Reshaping a nanobody against a Paenibacillus BC1872 family protein

The target is a BC1872 family protein from Paenibacillus, or possibly one domain of it: MTQIAEVTKELILGMLPCRELDALVGKYVVEETPEIKWYAVNKEETVIHKDFIFQSEADEWLEFDKEHGPERGLKIVRRELYSKYSEDMFDAWAVEERIVELRLQAKYCESLKRVVVGTGEYVGMFDYIHATPAQRCKAALLAVLDL

The starting binder is a 126-residue nanobody: QVQLQESGGGLVQAGGSLRLSCAASGNDVRIPAMGWYRQAPGKERELVASIRLHGRTNYADSVKGRFTISRDNAKNTVYLQMNSLKPEDTAVYYCAAEDIGHISLNPDEDPEFNYWGQGTQVTVSS

In silico complex, binder last:
Amino acid sequence: MTQIAEVTKELILGMLPCRELDALVGKYVVEETPEIKWYAVNKEETVIHKDFIFQSEADEWLEFDKEHGPERGLKIVRRELYSKYSEDMFDAWAVEERIVELRLQAKYCESLKRVVVGTGEYVGMFDYIHATPAQRCKAALLAVLDL
Amino acid sequence: QVQLQESGGGLVQAGGSLRLSCAASGNDVRIPAMGWYRQAPGKERELVASIRLHGRTNYADSVKGRFTISRDNAKNTVYLQMNSLKPEDTAVYYCAAEDIGHISLNPDEDPEFNYWGQGTQVTVSS
């Protein structure tokens, strides 16, 4: 079941480094083509076997599992794997390169001020230079989505 | 909440051209992506072209080089210029939009268009 949410400034500002933030950045800022992998999971969504490159390989594995053991209720799921923009500064570099390509530097800097100036009384240039990967992701999303 | 209004369809001879327009309206409309789909009788609806807020486009292989999608962000309007039309292009063409308020947070789900127009008929005669 697809989870749909209203993407607002408040939602973005409240996000922590996470797979969901990385995916938003990958889809809407960087426009990264994710790696597609196929996983076998149980009914609790616990990964039993991972990283099949083709669905057919996963399906064959699952059929073999059904023939050679007790029924475990496994299913094959598709996963989209994005770079870790919100956790890894090397990956976050692509975010700012994309901002330059889109010519959104002014909007990005304005948004970064909002992200960095949470509640602090004193925010200077050093705080912007040391913005975390997650802060840069949030600022980029605000700029690109015109929030 | 987003309303899409299509125009520009009609009957045209093979080799001819048409220009489709689609205007999006509504309160606080932020539309990261707009596009055109088409559906011929007895076939599944298929993507023809899409365009993102900042200009990146995507085209179906069957229309590359013949169709051009463009966007006027001030008017929230998308256009599809269709040249060198073939009888195989005959279909109902639907405008589609992804609204910022209905973006999927599921990492494993591709972006989807969540608003659709009523469709405009394009008929290309031999």
């Amino acid at each position: 079941m697809t989870q749909i949410a209203e993407v607002t400034k408040e939602l973005i500002l409240g996000m922590l480094p996470c797979r969901e933030l990385d995916a938003l950045v990958g889809k809407y800022v960087v426009e990264e083509t994710p790696e597609i992998k196929w996983y076998a999971v149980n009914k609790e969504e616990t990964v039993i076997h991972k990283d099949f490159i083709f669905q057919s390989e996963a399906d064959e594995w699952l059929e073999f599992d059904k023939e050679h053991g007790p029924e475990r209720g496994l299913k094959i799921v598709r996963r989209e794997l994005y770079s870790k923009y919100s956790e890894d500064m090397f990956d976050a570099w692509a975010v700012e390169e994309r901002i330059v390509e889109l010519r959104l530097q002014a909007k990005y800097c304005e948004s970064l001020k909002r992200v960095v100036v949470g509640t602090g009384e004193y925010v200077g240039m050093f705080d912007y230079i040391h913005a975390t990967p997650a802060q840069r992701c949030k600022a980029a999303l605000l700029a690109v989505l015109d929030l | 909440q987003v309303q899409l209004q299509e125009s520009g369809g009609g009957l045209v001879q093979a080799g001819g051209s048409l220009r489709l327009s689609c205007a999006a309206s509504g309160n606080d409309v932020r539309i990261p992506a707009m596009g055109w789909y088409r559906q011929a009788p007895g076939k599944e609806r298929e993507l023809v072209a899409s365009i993102r807020l900042h200009g990146r486009t995507n085209y179906a292989d069957s229309v590359k080089g013949r169709f051009t999608i463009s966007r006027d962000n001030a008017k929230n309007t998308v256009y599809l210029q269709m040249n060198s039309l073939k009888p195989e292009d005959t279909a109902v063409y639907y405008c589609a939009a992804e609204d910022i308020g209905h973006i999927s947070l599921n990492p494993d789900e591709d972006p989807e268009f969540n608003y659709w127009g009523q469709g405009t008929q394009v008929t290309v005669s031999s």

Numbering runs sequentially along each chain, not by an antibody scheme. All structures, and all judgments of whether binding rises, falls or holds, are computed rather than measured.

The nanobody's CDR3 loop runs along the target's N-terminal segment, forming backbone hydrogen bonds with Gln3, Ala5 and Val7, then crosses the target helix bearing Arg19 and Lys27. CDR2 reaches target Glu31, and CDR1 lies by the target's C-terminus. Each step makes swaps in the working design, the best nanobody so far.

1. Arg56Lys + Ile103Phe + Pro107Lys. Arg56 forms a salt bridge with target Glu31, Ile103 rests on target Val7 and Tyr28, and Pro107 on target Arg19, Glu20 and Ala23. The swaps make predicted binding much weaker. No reliable pose emerges, leaving the cause open.

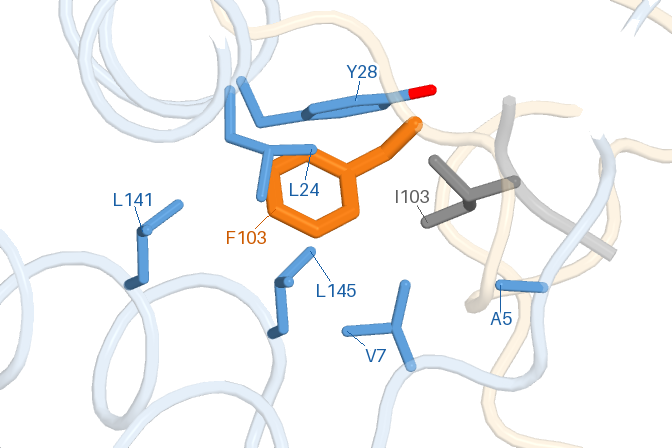
Ile103Phe overlaid on the earlier pose near target Val7 and Tyr28, with the old side chain gray, the new orange and target residues blue. These views use one predicted model apiece and draw its polar contacts as dashes; the text counts only contacts that most of the models share.

2. Gly101Asn + Asp108Glu + Glu109Asp. Gly101 grazes target residues 5 to 7, Asp108 pairs with target Arg19 and Arg79, and Glu109 hydrogen-bonds to target Thr2. The modelled outcome is a loss. Glu108 gives up the Arg79 salt bridge and Asp109 no longer reaches Thr2, suggesting that side-chain length matters even when charge is conserved.

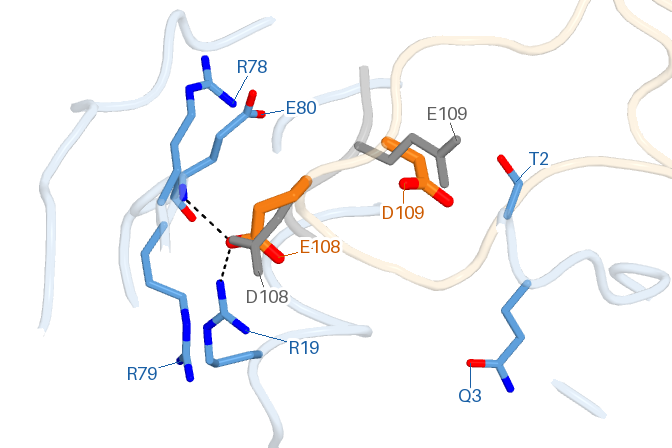
Asp108Glu + Glu109Asp near target Thr2, Arg19 and Arg79.

3. Arg30His + Ile100Tyr + His102Tyr. Arg30 pairs with target Asp146, Ile100 nestles among target Val7, Leu145 and Leu147, and His102 touches target Ile4. This variant is predicted to be much the weaker binder. Its placement is uncertain, but a lost salt bridge or crowding by Tyr100 could contribute.

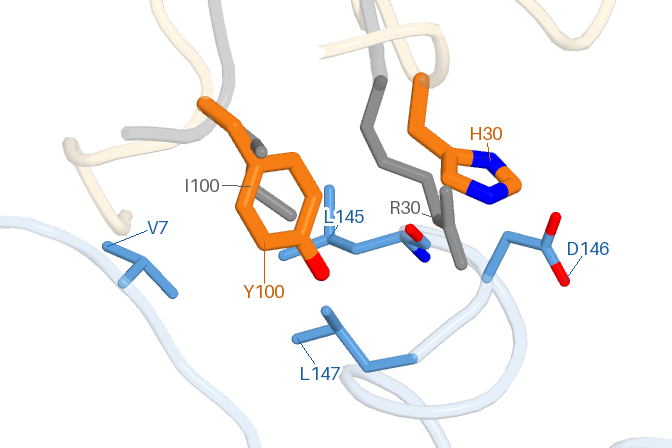
Ile100Tyr + Arg30His overlaid on the earlier pose near target Val7, Leu145 and Asp146.

4. Gly101His + Ile103Val + Pro107Val. Gly101 skims the target's N-terminal segment, Ile103 meets target Val7 and Tyr28, and Pro107 lies against the Arg19 helix. Computed binding shows a large decrease. Without a dependable pose, no single swap can be blamed.

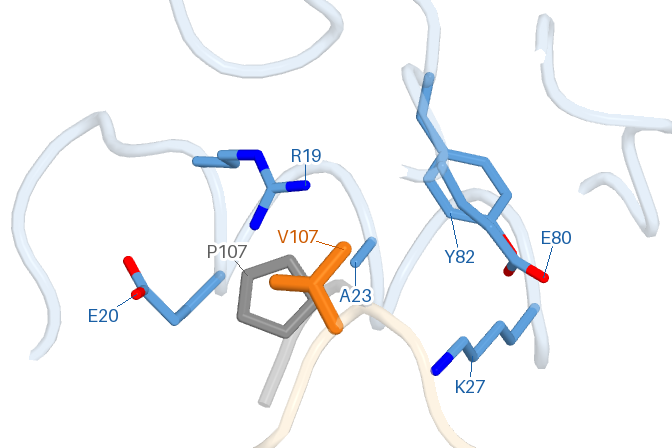
Pro107Val near target Arg19, Glu20 and Ala23.

5. Arg56Leu + Leu105Val + Asp108Leu. Arg56 pairs with target Glu31, Leu105 contacts target Ala5, Leu11 and Leu24, and Asp108 pairs with target Arg19 and Arg79. These swaps make predicted binding far weaker. The model finds no convincing arrangement, perhaps because leucines cannot replace the salt bridges.

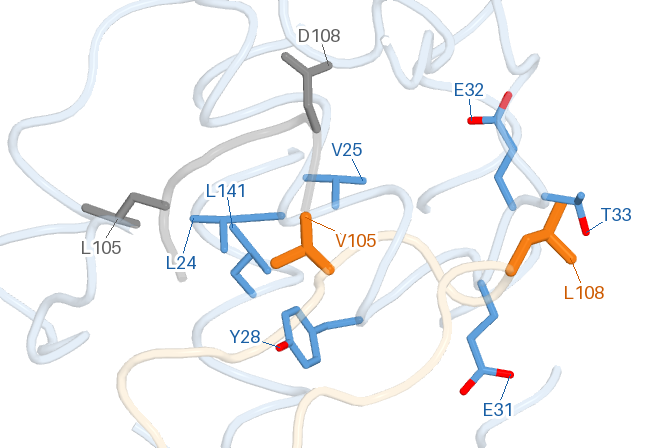
Leu105Val + Asp108Leu overlaid on the earlier pose, with target Leu24, Tyr28 and Glu31.

6. Ile103Trp + Leu105Phe + Pro107Glu. Ile103 and Leu105 cover a hydrophobic stretch including target Val7, Leu24 and Tyr28, while Pro107 adjoins target Glu20. The predicted outcome is a heavy loss. No pose is trustworthy, though oversized rings and an acid beside Glu20 are plausible liabilities.

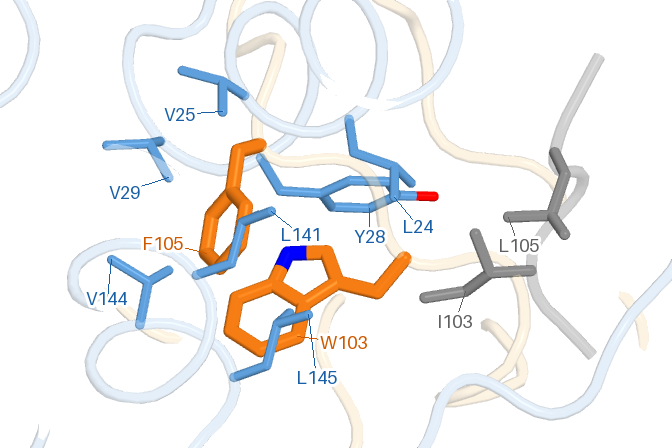
Ile103Trp + Leu105Phe overlaid on the earlier pose, with target Leu24, Tyr28 and Leu145.

7. Pro32Leu + Ile100Leu + Gly101Asn. Pro32 touches target Tyr28 and Leu145, Ile100 sits among target Val7, Leu145 and Leu147, and Gly101 makes only glancing contact. The variant is the stronger predicted binder and becomes the working design. Leu32 keeps only Leu145, Leu100 keeps its hydrophobic neighbors but loses a backbone bond to Val7, and Asn101 leans on target Glu6. That added packing may help, although no swap is isolated.

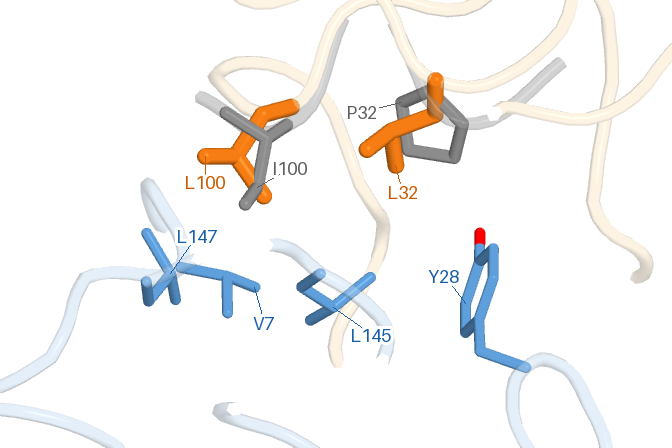
Ile100Leu + Pro32Leu near target Val7, Tyr28, Leu145 and Leu147.

8. Asp108Ser. Asp108 bridges target Arg19 and Arg79 and hydrogen-bonds to the backbone of target Glu80. Computed binding decreases. Ser108 loses all of these, making only a backbone hydrogen bond to target Lys27. This single swap suggests that the arginines need a well-placed negative charge.

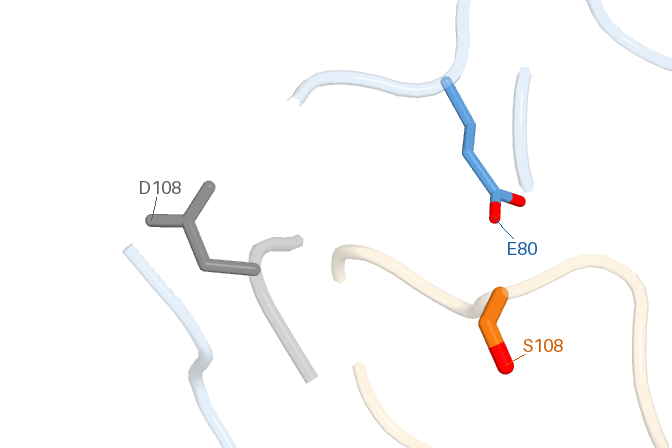
Asp108Ser near target Glu80, with the old binder overlaid on the new pose.

9. His54Leu + Asn101His + Pro107Ser. His54 touches target Leu104 and Val144, Asn101 meets target Glu6, and Pro107 rests on the Arg19 helix. The swaps make predicted binding weaker. Leu54 finds target Val29, Glu31 and Leu102, and Ser107 hydrogen-bonds to Arg19, but binder Arg52 and Arg56 both lose their salt bridges to Glu31. Those losses may outweigh the gains.

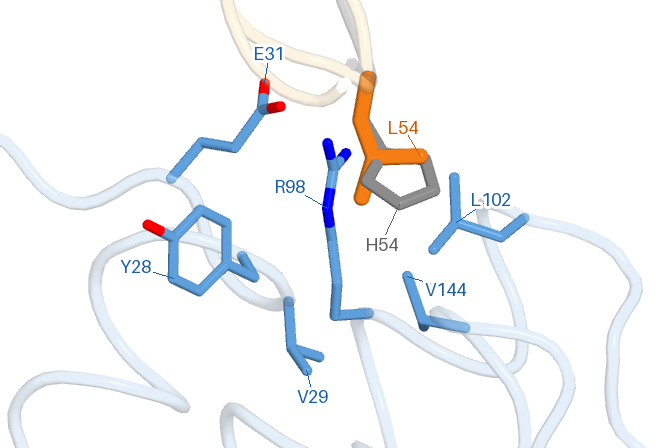
His54Leu near target Val29, Glu31, Leu102 and Val144, with the old binder overlaid on the new pose.

10. Glu98Val + Leu100Val + Pro111Trp. Glu98 hydrogen-bonds to target Tyr28, Leu100 contacts target Val7, Leu145 and Leu147, and Pro111 lies on target Lys27 and Tyr28. The modelled outcome is a loss. Val98 has no stable partner, Val100 reaches only Leu145, and Trp111 keeps only Tyr28. The valines probably lack the reach, and at 98 the polarity, that these sites use.

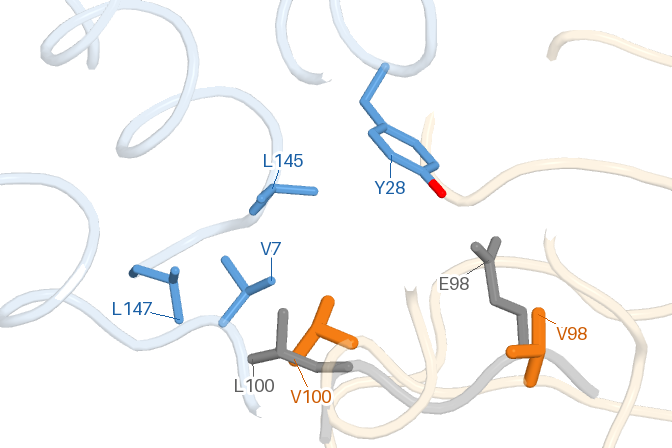
Leu100Val + Glu98Val near target Val7, Tyr28 and Leu145.

11. Asn106His. Asn106 touches target Thr2, and its backbone hydrogen-bonds to target Lys27. The variant is predicted to be neither clearly stronger nor weaker, and is not kept. His106 loses Thr2 but retains the backbone bond, which may matter more than the side chain.

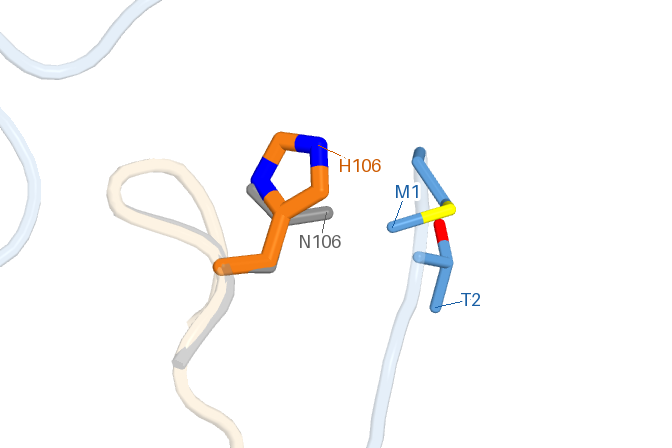
Asn106His near target Met1 and Thr2.

12. Leu105Phe + Pro107Ser + Asp110His. Leu105 contacts target Ala5, Leu11 and Leu24, Pro107 sits on the Arg19 helix, and Asp110 lies near the like-charged target Glu80. Computed binding drops sharply. The pose is unreliable; as in step 6, Phe105 may be too bulky, though it again has company.

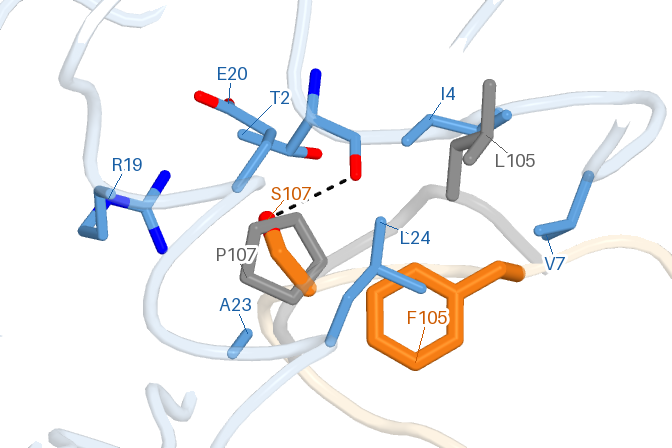
Leu105Phe + Pro107Ser near target Arg19, Ala23 and Leu24.

13. His54Asn + Leu105Glu + Glu109Arg. His54 touches target Leu104 and Val144, Leu105 rests on target Ala5, Leu11 and Leu24, and Glu109's backbone bonds to target Lys27. The swaps make predicted binding much weaker. No credible pose results, but an acid among hydrophobic residues and an arginine near Lys27 could both be costly.

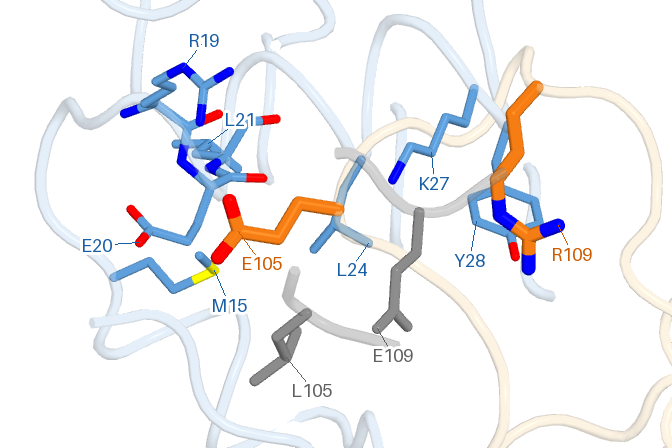
Leu105Glu + Glu109Arg overlaid on the earlier pose, with target Arg19, Leu24 and Lys27.

14. His102Phe. His102 has no persistent target contact in the working design. The predicted outcome is essentially no change, and histidine stays. Phe102 finds no lasting partner either, so the added hydrophobicity apparently goes unused.

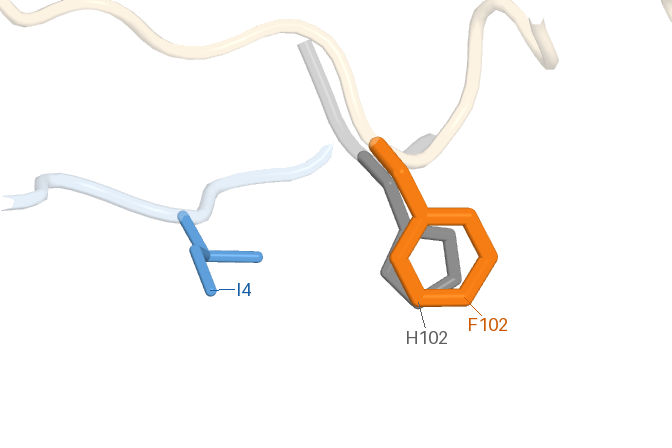
His102Phe near target Ile4.

15. His54Thr + Ser104Asn + Asp110Pro. His54 contacts target Leu104 and Val144, Ser104 brushes target Ile4 and Leu24, and Asp110 sits near target Glu80. The variant is the stronger predicted binder and becomes the working design. Thr54 hydrogen-bonds to target Glu31 and touches target Leu102, Asn104 settles on Ile4, and Pro110 removes the like-charge pairing. Binder Leu100 and Asn101 also gain backbone bonds to target Val7 and Glu6. Any of these could contribute.

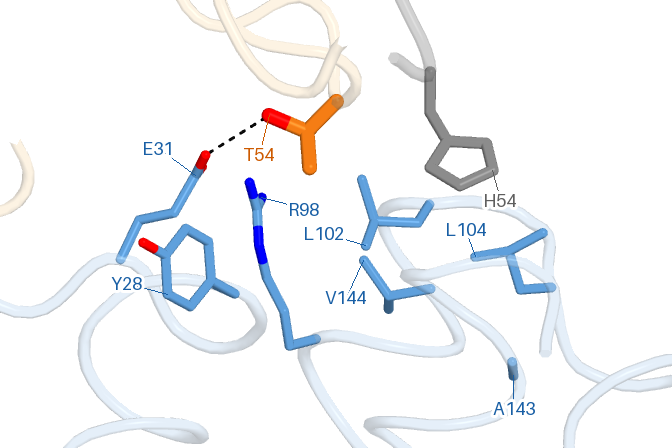
His54Thr near target Glu31, Leu102, Leu104 and Val144.

16. Ile103Val. Ile103 rests on target Val7 and Tyr28 and bonds backbone to backbone with target Ala5. Computed binding increases, and the swap is carried forward. Val103 keeps the same contacts, so they do not explain the gain. The loss in step 4 therefore probably reflects its companion swaps or the earlier background.

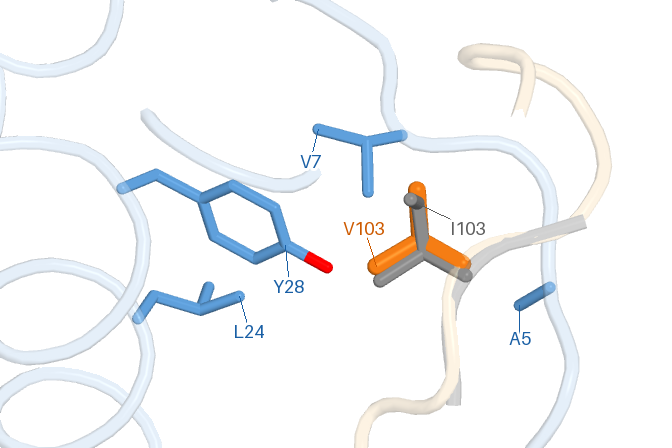
Ile103Val near target Ala5, Val7 and Tyr28.

17. Thr54Val + Leu100Ser + Pro111Gln. Thr54 hydrogen-bonds to target Glu31, Leu100 contacts target Val7 and Leu145, and Pro111 lies on target Lys27 and Tyr28. The swaps make predicted binding far weaker. Gln111 keeps both neighbors, but Val54 lacks the hydroxyl for Glu31 and Ser100 retains only its backbone bond to Val7. Those two losses are the likeliest causes.

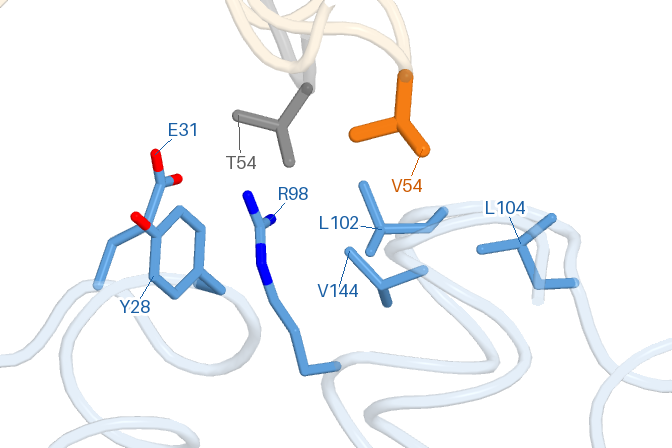
Thr54Val near target Glu31 and Leu102.

The best design overall comes from step 16 and carries Pro32Leu + His54Thr + Ile100Leu + Gly101Asn + Ile103Val + Ser104Asn + Asp110Pro. It has a confidently modelled interface and is predicted to bind far better than the start.

Its sequence is: QVQLQESGGGLVQAGGSLRLSCAASGNDVRILAMGWYRQAPGKERELVASIRLTGRTNYADSVKGRFTISRDNAKNTVYLQMNSLKPEDTAVYYCAAEDLNHVNLNPDEPPEFNYWGQGTQVTVSS

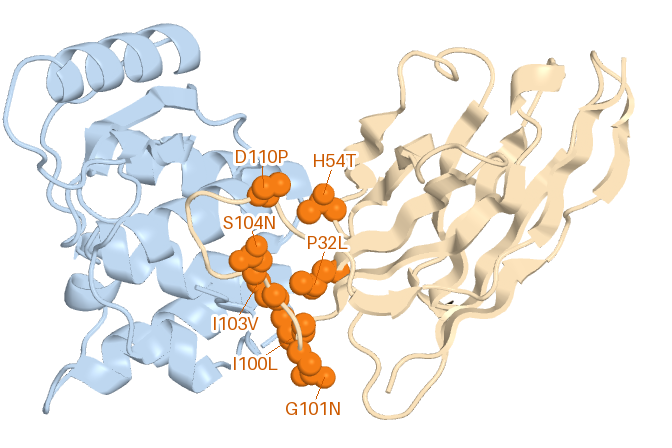
The final complex, with the target pale blue, the binder pale orange and side chains that differ from the start as orange spheres.

The predictions favor a CDR3 that pairs its backbone with the target's N-terminal segment and lays aliphatic side chains alongside: Leu100 on target Val7 and Leu145, Val103 on target Val7 and Tyr28, and Leu105 on target Ala5 and Leu24. Polar anchors surround this core. Binder Asp108 serves target Arg19, Glu98 hydrogen-bonds to target Tyr28, and Arg52, Thr54 and Arg56 converge on target Glu31. Binder positions 102 and 106 each tolerate the one alternative tried.

The clearest thing to avoid is removing the acid at binder position 108. The predictions also disfavor aromatics at 100, 103 or 105, smaller residues at 100, and replacing Leu105 or Pro107, though those warnings all rest on combined swaps.